# Fitting a minibinder to a phage head-tail connector protein

This site on a phage gp6-like head-tail connector family protein poses a mixed chemical problem. Its helices expose leucine, methionine and alanine among acidic and polar groups, with charged loops nearby. A binder must cover the nonpolar surface while leaving polar atoms either a partner or access to water.

Target sequence: MKNTFKIIELIPQTIWTLVEVKNYMRIEGNYDDDLINTLIDAAIMAAENFIKLTIITRRIEFVCNIKNQQNFHLKYQPIKELVKITLTNSDGSAIELQSRQYHLDMDRSLLCLNKTLENCHLLAEYFAGYDRISIPASIRHGILMHIAEMYDRERQNATSLSTEVKNLYLAYRQLKI

Starting minibinder, 64 residues: MDESEAEELARKMIKESPDVVNLEEFKDLFLKYMPDFDLEDEEQLDEFAQIIRLYFKERRKLRR

This is the structural model for those sequences.
Amino acid sequence: MKNTFKIIELIPQTIWTLVEVKNYMRIEGNYDDDLINTLIDAAIMAAENFIKLTIITRRIEFVCNIKNQQNFHLKYQPIKELVKITLTNSDGSAIELQSRQYHLDMDRSLLCLNKTLENCHLLAEYFAGYDRISIPASIRHGILMHIAEMYDRERQNATSLSTEVKNLYLAYRQLKI
Amino acid sequence: MDESEAEELARKMIKESPDVVNLEEFKDLFLKYMPDFDLEDEEQLDEFAQIIRLYFKERRKLRR
């Protein structure tokens, strides 16, 4: 089975504002604003990589060539919203599935169809990620701590994710093969 | 990489693109010079953060 995932859009979202980070670190003035903004994004990226979750919301295009299949694992998690599912039959005709023809099993990260599909192309568009309200507090706090750790010049030589930050992330960490 | 190599890399990066405004642009520039770098590798994150700090240090010198 060939599954293709493509990030077609990143939805800008603020997990920590520049002002919030500067207040936490007690930084005055604008001298390091560009550096701090870059470190915010880097900390989010590092969290996504370590945890294997999508934090900043992304619009995902999933394509699968189906021989005989009913359930489809969606790689980018957590699943936030399914936009649409389009089936293209071997004759080139395409239909959009109605919401009653499928459901999401969030615990297993599965797109589940009401029946087994054969010999068609499935295209699903969905959103994965969090927003400021839905992000787990320990992940959000870990990002802030990590920003401060990367900014602190004395920590340049020991700057992998600290044990403290890793501990905040561990409950959410996804292990994939 | 050692500190001297990191400083040289940062200087090359700022000389090529002095107006980077977001992480995606920074990553593209960084990976051009470091194509084998694995940004998903926790142990390599140190070097990436170091280059970010050095890049903006050099940029501030040039904008004075």
């Amino acid at each position: 089975m060939k599954n293709t995932f493509k990030i077609i859009e990143l939805i800008p979202q603020t997990i920590w504002t520049l002002v919030e980070v500067k207040n936490y670190m007690r930084i005055e003035g604008n001298y390091d604003d560009d550096l701090i903004n870059t470190l915010i994004d880097a900390a989010i990226m590092a969290a996504e990589n370590f945890i294997k979750l999508t934090i900043i919301t992304r619009r995902i295009e999933f394509v699968c060539n189906i021989k005989n299949q009913q359930n489809f694992h969606l790689k980018y998690q957590p699943i936030k919203e399914l936009v649409k599912i389009t089936l293209t039959n071997s004759d080139g005709s395409a239909i959009e599935l109605q919401s009653r023809q499928y459901h999401l099993d969030m615990d297993r990260s599965l797109l589940c169809l009401n029946k087994t599909l054969e010999n068609c192309h499935l295209l699903a568009e969905y959103f994965a990620g969090y927003d400021r309200i839905s992000i787990p507090a320990s992940i959000r706090h870990g990002i802030l701590m990590h920003i401060a750790e990367m900014y602190d010049r004395e920590r340049q030589n020991a700057t992998s994710l600290s044990t403290e930050v890793k501990n905040l992330y561990l409950a959410y960490r996804q292990l994939k093969i | 990489m050692d500190e001297s190599e990191a400083e040289e890399l940062a200087r090359k990066m700022i000389k090529e693109s002095p107006d980077v405004v977001n992480l995606e642009e920074f990553k593209d520039l960084f990976l051009k010079y470091m194509p084998d770098f694995d940004l998903e590798d926790e142990e390599q994150l140190d070097e990436f953060a170091q280059i970010i700090r050095l890049y903006f240090k050099e940029r501030r010198k040039l904008r004075r």

All structures here are modelled, and each gain, loss or tie in binding is computed rather than measured. Every candidate is made from the working design, the best so far, and compared with it. Target residues are marked as such; all others are the binder's.

## Helix 3 and helix 2

What happens when Glu42→Pro, Gln44→Phe and Arg53→Leu are combined in helix 3?

Result: Predicted binding is about the same, and the starting design stays. Pro42 gives up glutamate's salt bridge to target Lys166 and only grazes target Phe50. Leu53 trades a hydrogen bond to the backbone of target Met150 for packing against target Leu35, Leu39 and Glu154. Position 44 has no lasting contact either way. The new packing may offset the losses.

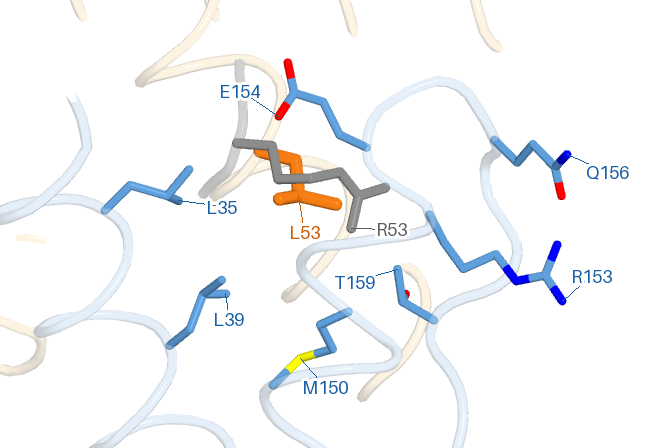
Arg53→Leu near target Leu35, Leu39, Met150 and Glu154, with the old side chain gray, the new one orange and target residues blue. Each close-up shows one of several predicted models, with close polar atoms joined by dashes; some don't hold up in repeat predictions, and the text doesn't count them.

What does Leu23→Arg do in helix 2?

Result: It is predicted to impair binding severely and is dropped. Leu23 rests against target Asp41, Ala42 and Met45, whereas the arginine version cannot be placed reliably on the target. Despite the nearby aspartate, a charged group probably suits this largely nonpolar patch poorly.

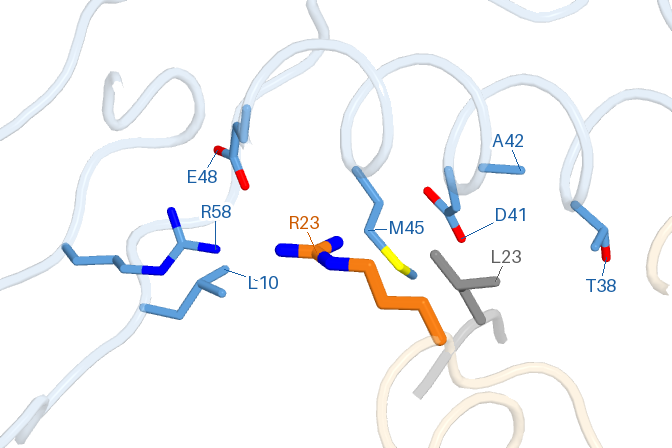
Leu23→Arg beside target Thr38, Asp41, Ala42 and Met45.

## The binder's loops

How does Val21→Ala, in the loop before helix 2, affect the design?

Result: The replacement is predicted to improve binding, and Ala21 joins the working design. Neither side chain keeps contact with the target. Elsewhere, Arg53 gains packing with target Leu35, while Leu45 leaves target Ala46 and hydrogen bonds to target Asn49 and Ser160 disappear. These changes do not explain the gain.

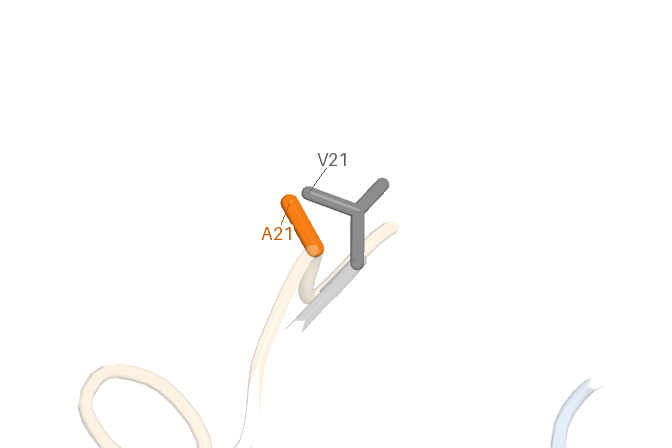
Val21→Ala, with no target residue close enough to draw.

And Phe37→Tyr, in the loop before helix 3?

Result: The added hydroxyl is predicted to impair binding, so Phe37 stays. Neither ring engages the target consistently, which leaves the cause unclear.

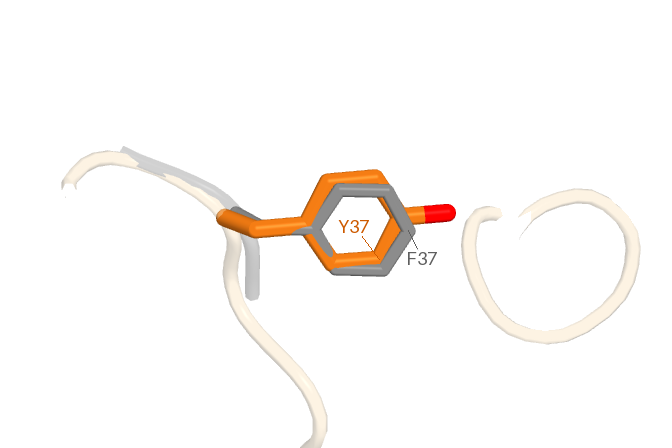
Phe37→Tyr, with no target residue within drawing range.

## The helical contact face

What follows from Glu42→Gln, Arg53→Gln and Phe56→His along helix 3?

Result: Together they are predicted to impair binding greatly, and none is kept. In the working design, Glu42 pairs with target Lys166, Arg53 hydrogen-bonds to the backbone of target Met150, and Phe56 covers target Asp34, Leu35 and Thr38. The candidate has no dependable bound arrangement to compare. Removing charges and making the ring smaller and more polar could each contribute.

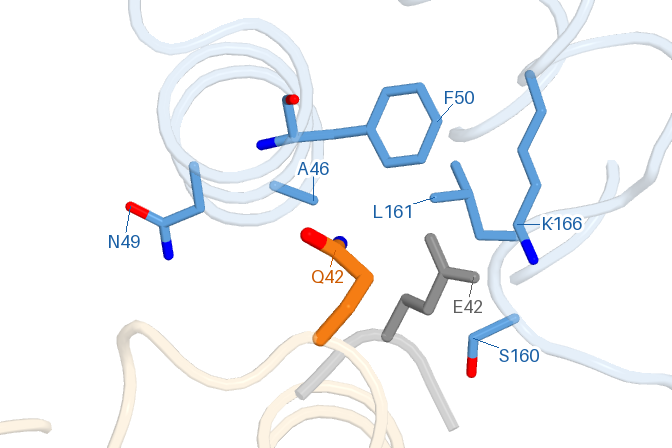
Glu42→Gln among target Phe50, Ser160 and Lys166.

How does helix 2 respond to Leu23→Phe?

Result: Phenylalanine is predicted to improve binding and is carried forward. It keeps leucine's contacts with target Asp41, Ala42 and Met45 and also reaches target Thr38. Leu39 gains packing with target Met45 and recovers its backbone hydrogen bond to target Asn49, while Leu45 returns to target Ala46. A broader nonpolar side chain seems to cover this stretch of target helix more fully.

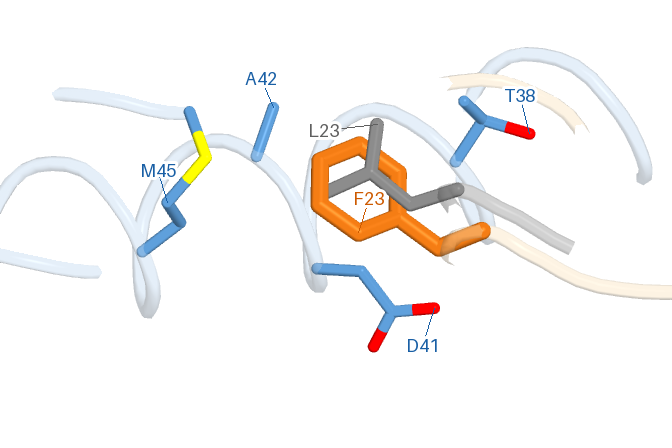
Leu23→Phe against target Thr38, Asp41, Ala42 and Met45.

## The C-terminal part of helix 3

What is the joint effect of Arg53→Gln, Phe56→Met and Arg60→Tyr?

Result: This set is predicted to impair binding sharply and is discarded. Gln53 still hydrogen-bonds to the backbone of target Met150, and Met56 touches the same residues as the ring did. Tyr60 stays against target Tyr31 but cannot form arginine's salt bridge to target Asp32. That lost charge pair, or the exchange of a rigid ring for a flexible chain, may be responsible; this candidate cannot separate the replacements.

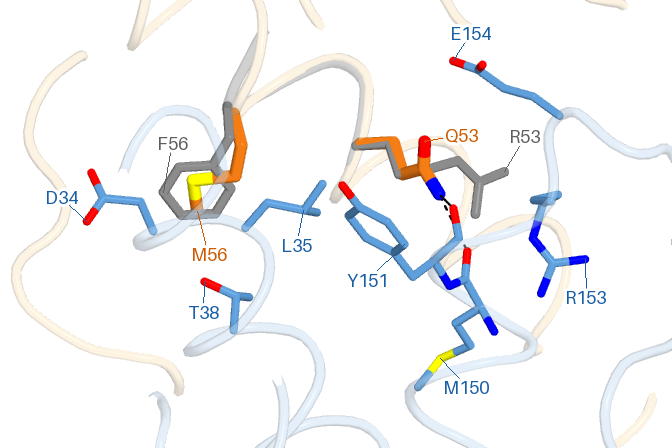
Arg53→Gln and Phe56→Met near target Asp34, Leu35, Thr38 and Met150.

What about Phe56→Leu alone?

Result: Leucine is predicted to impair binding heavily, so Phe56 remains. Leu56 meets target Asp34 and Leu35 but falls short of target Thr38, and Arg60 loses its salt bridge to target Asp32. New polar contacts elsewhere, including Glu43 with target Lys166, do not compensate. Being hydrophobic appears insufficient here: the ring's reach and flat shape probably help seat this end of the helix.

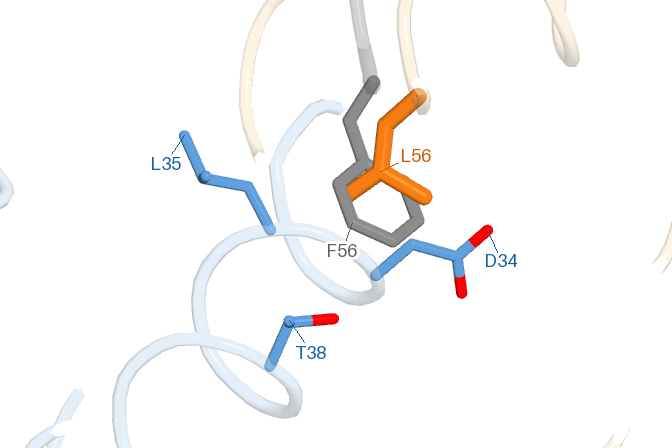
Phe56→Leu beside target Asp34, Leu35 and Thr38.

## The first loop and the length of helix 3

What comes of Val20→Ile, in the loop after helix 1?

Result: Binding is predicted to be essentially unchanged, and Val20 is retained. Both side chains are branched and nonpolar, and neither has a persistent target partner.

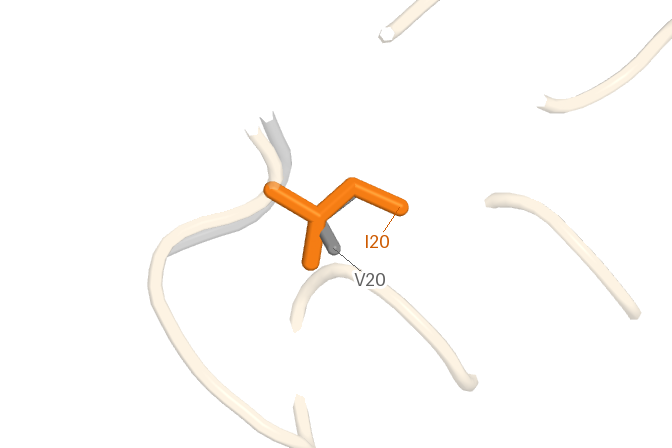
Val20→Ile, with no target residue near enough to show.

How do Leu45→Val, Ala49→Val and Arg59→Met fare together in helix 3?

Result: The combination is predicted to impair binding and is set aside. Val45 loses leucine's contact with target Ala46 and merely brushes target Met45. Val49 meets target Met150, as alanine already does. Met59 forfeits the salt bridge to target Asp34, and Ile52 loses contact with target Leu39. These losses, with little gained in return, plausibly explain the decline, though their shares are unknown.

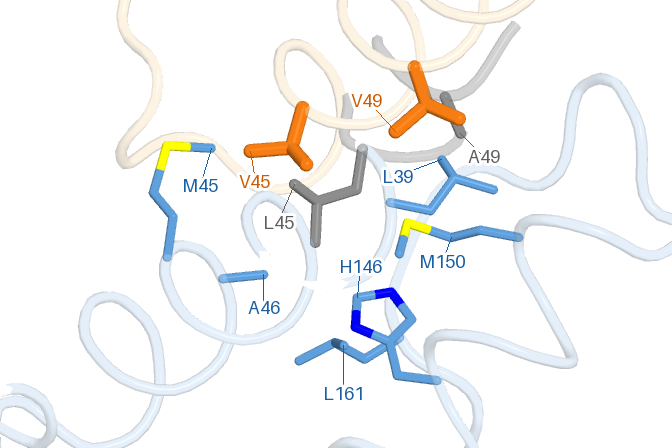
Leu45→Val and Ala49→Val near target Met45, Ala46 and Met150.

## The interface edge and helix 1

What does Glu42→Ser change near the start of helix 3?

Result: Predicted binding holds roughly level, so the working design keeps Glu42. Serine gives up packing with target Phe50 and the salt bridge to target Lys166, while both it and Leu45 settle against target Leu161. Either the old contacts contribute little or the new ones make up for them.

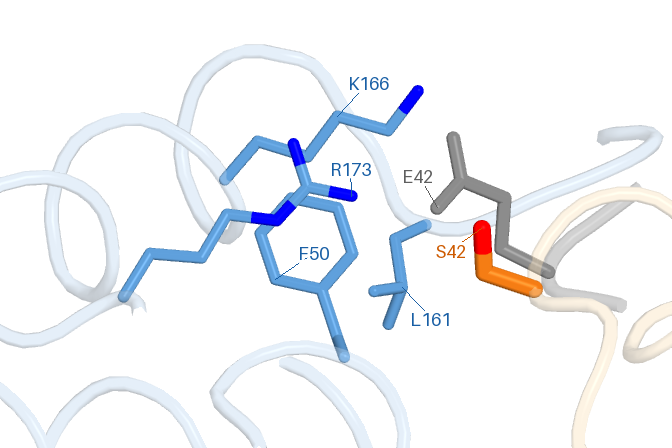
Glu42→Ser among target Phe50, Leu161, Lys166 and Arg173.

And Glu16→Ala, in helix 1?

Result: This is predicted to leave binding much as it is, and it is not adopted. Position 16 makes no sustained target contact in either form, consistent with its charge mattering little to the interface.

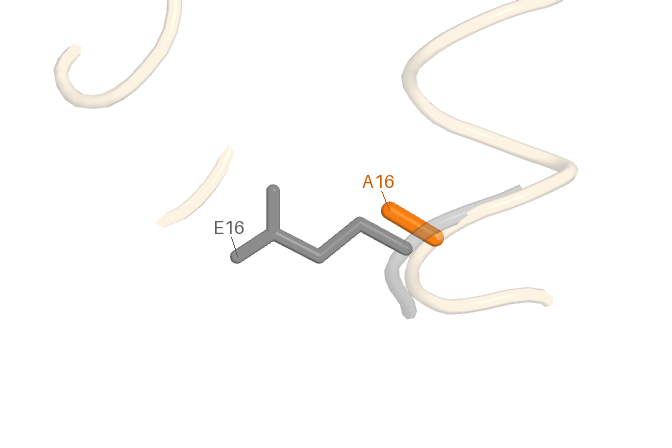
Glu16→Ala, with no target residue close enough to appear.

## Helices 2 and 3 and their connecting loop

What happens with Leu29→Ala in helix 2, plus Leu45→Val and Ala49→Leu in helix 3?

Result: The candidate is predicted to improve binding, and all three replacements enter the working design. The binder shifts on the target. Leu49 extends beyond alanine's contact with target Met150 to target Ala42 and Thr159, and Val45 now lies against target Met45, Ala46 and Asn49. Position 29 has no regular target contact before or after.

In the new position, Phe26 meets target Thr38, Glu40 forms a backbone hydrogen bond to target Asn49, and Glu42 switches its salt bridge from target Lys166 to target Arg173. A longer side chain at 49 may complement a shorter one at 45. However, Val45 also appears in the poorer candidate with Val49 and Met59, so no replacement earns the credit alone.

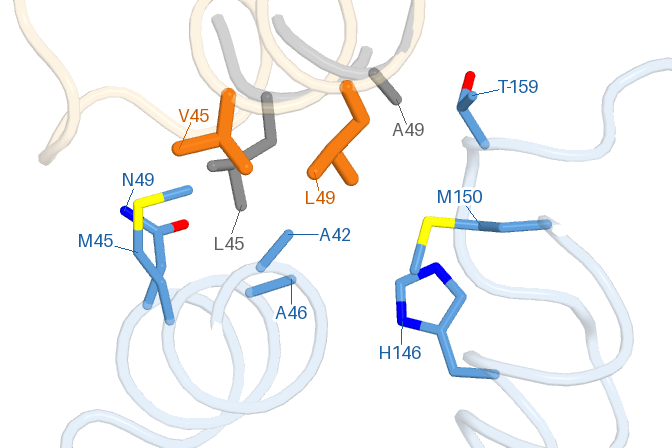
Leu45→Val and Ala49→Leu near target Ala42, Met45, Ala46 and Met150, with the old binder laid onto the new pose.

How does Glu42→Ser behave in this shifted arrangement?

Result: Once again predicted binding scarcely changes, and Glu42 stays. Serine loses target Phe50 and the salt bridge to target Arg173, making only glancing contact with target Asn49. With so little offered in exchange, the tie suggests that glutamate's contacts are dispensable. A salt bridge often yields little net benefit, because water also stabilizes the separated charges.

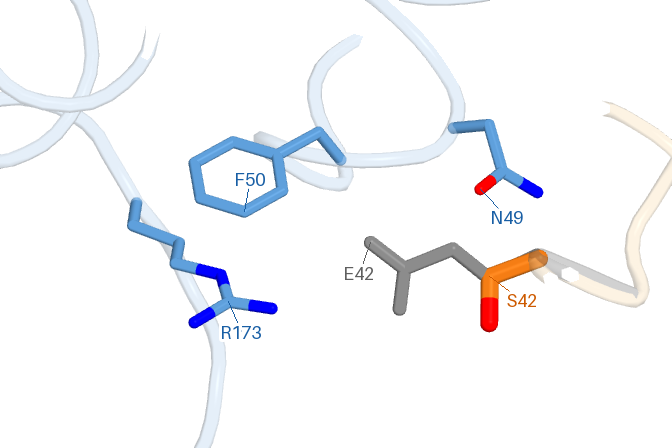
Glu42→Ser near target Asn49, Phe50 and Arg173.

What is the effect of Phe26→Leu in helix 2, Leu39→Phe in the loop and Asp46→Ala in helix 3?

Result: They are predicted to impair binding by a wide margin, and the working design stands. Leu26 retains only a faint contact with target Thr38. Ala46 cannot make aspartate's hydrogen bond to target Ser160, and Arg53 loses packing with target Met150 and Thr159. Phe39 keeps contact with target Met45 and adds a backbone hydrogen bond to target Asn49. The losses at 26 and 46 are plausible causes, but the bulkier Phe39 cannot be excluded.

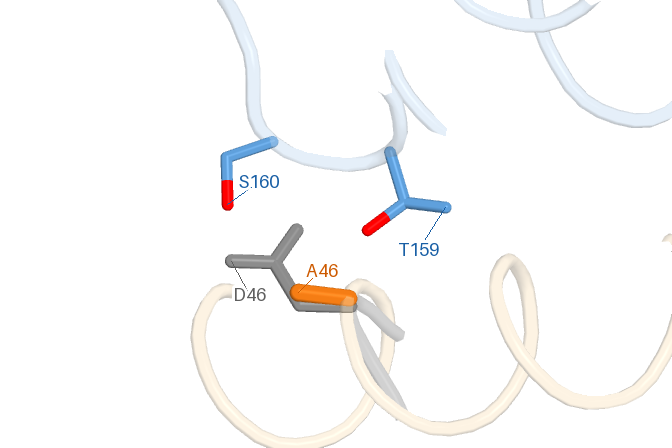
Asp46→Ala beside target Thr159 and Ser160.

## The whole interface

The best design carries Val21→Ala, Leu23→Phe, Leu29→Ala, Leu45→Val and Ala49→Leu. Together these are predicted to improve binding greatly over the start, and the interface is modelled with confidence.

Final sequence: MDESEAEELARKMIKESPDVANFEEFKDAFLKYMPDFDLEDEEQVDEFLQIIRLYFKERRKLRR

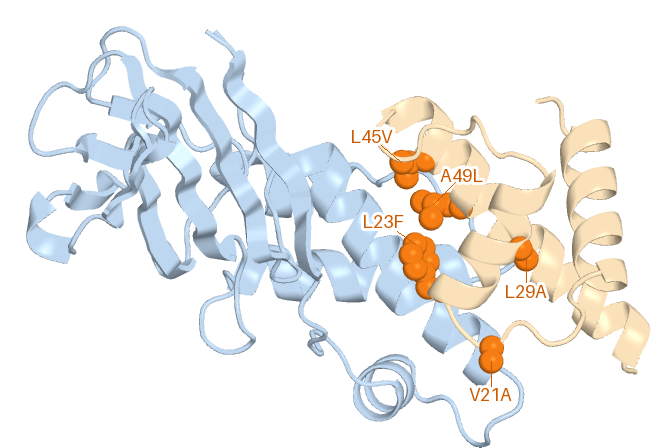
The final complex, with the target pale blue, the binder pale orange and side chains that differ from the start as orange spheres.

The predictions favor broad nonpolar coverage of the target helix that bears Leu35, Thr38, Ala42 and Met45. The clearest preferences are for phenylalanine at binder positions 23 and 56, where leucine does less well. Phe26, Leu39, Phe48 and Ile52 extend that surface, as do Val45 and Leu49, which are favored as a set with Ala29. Alanine is also preferred at 21, for reasons the contacts do not reveal.

Around this surface, the favored design pairs Arg59 with target Asp34 and Arg60 with target Asp32. Asp46 hydrogen-bonds to target Ser160, and Arg53 to the backbone of target Met150 and Asp152. Evidence for these polar residues comes only from combined replacements, and one such candidate loses Arg53 at no net cost. Positions 16, 20 and 42 tolerate the single replacements tried.

The predictions argue against arginine at 23, leucine at 56 and tyrosine at 37, and, more tentatively, against removing the charges at 59 and 60 or shortening the side chains at 26 and 46.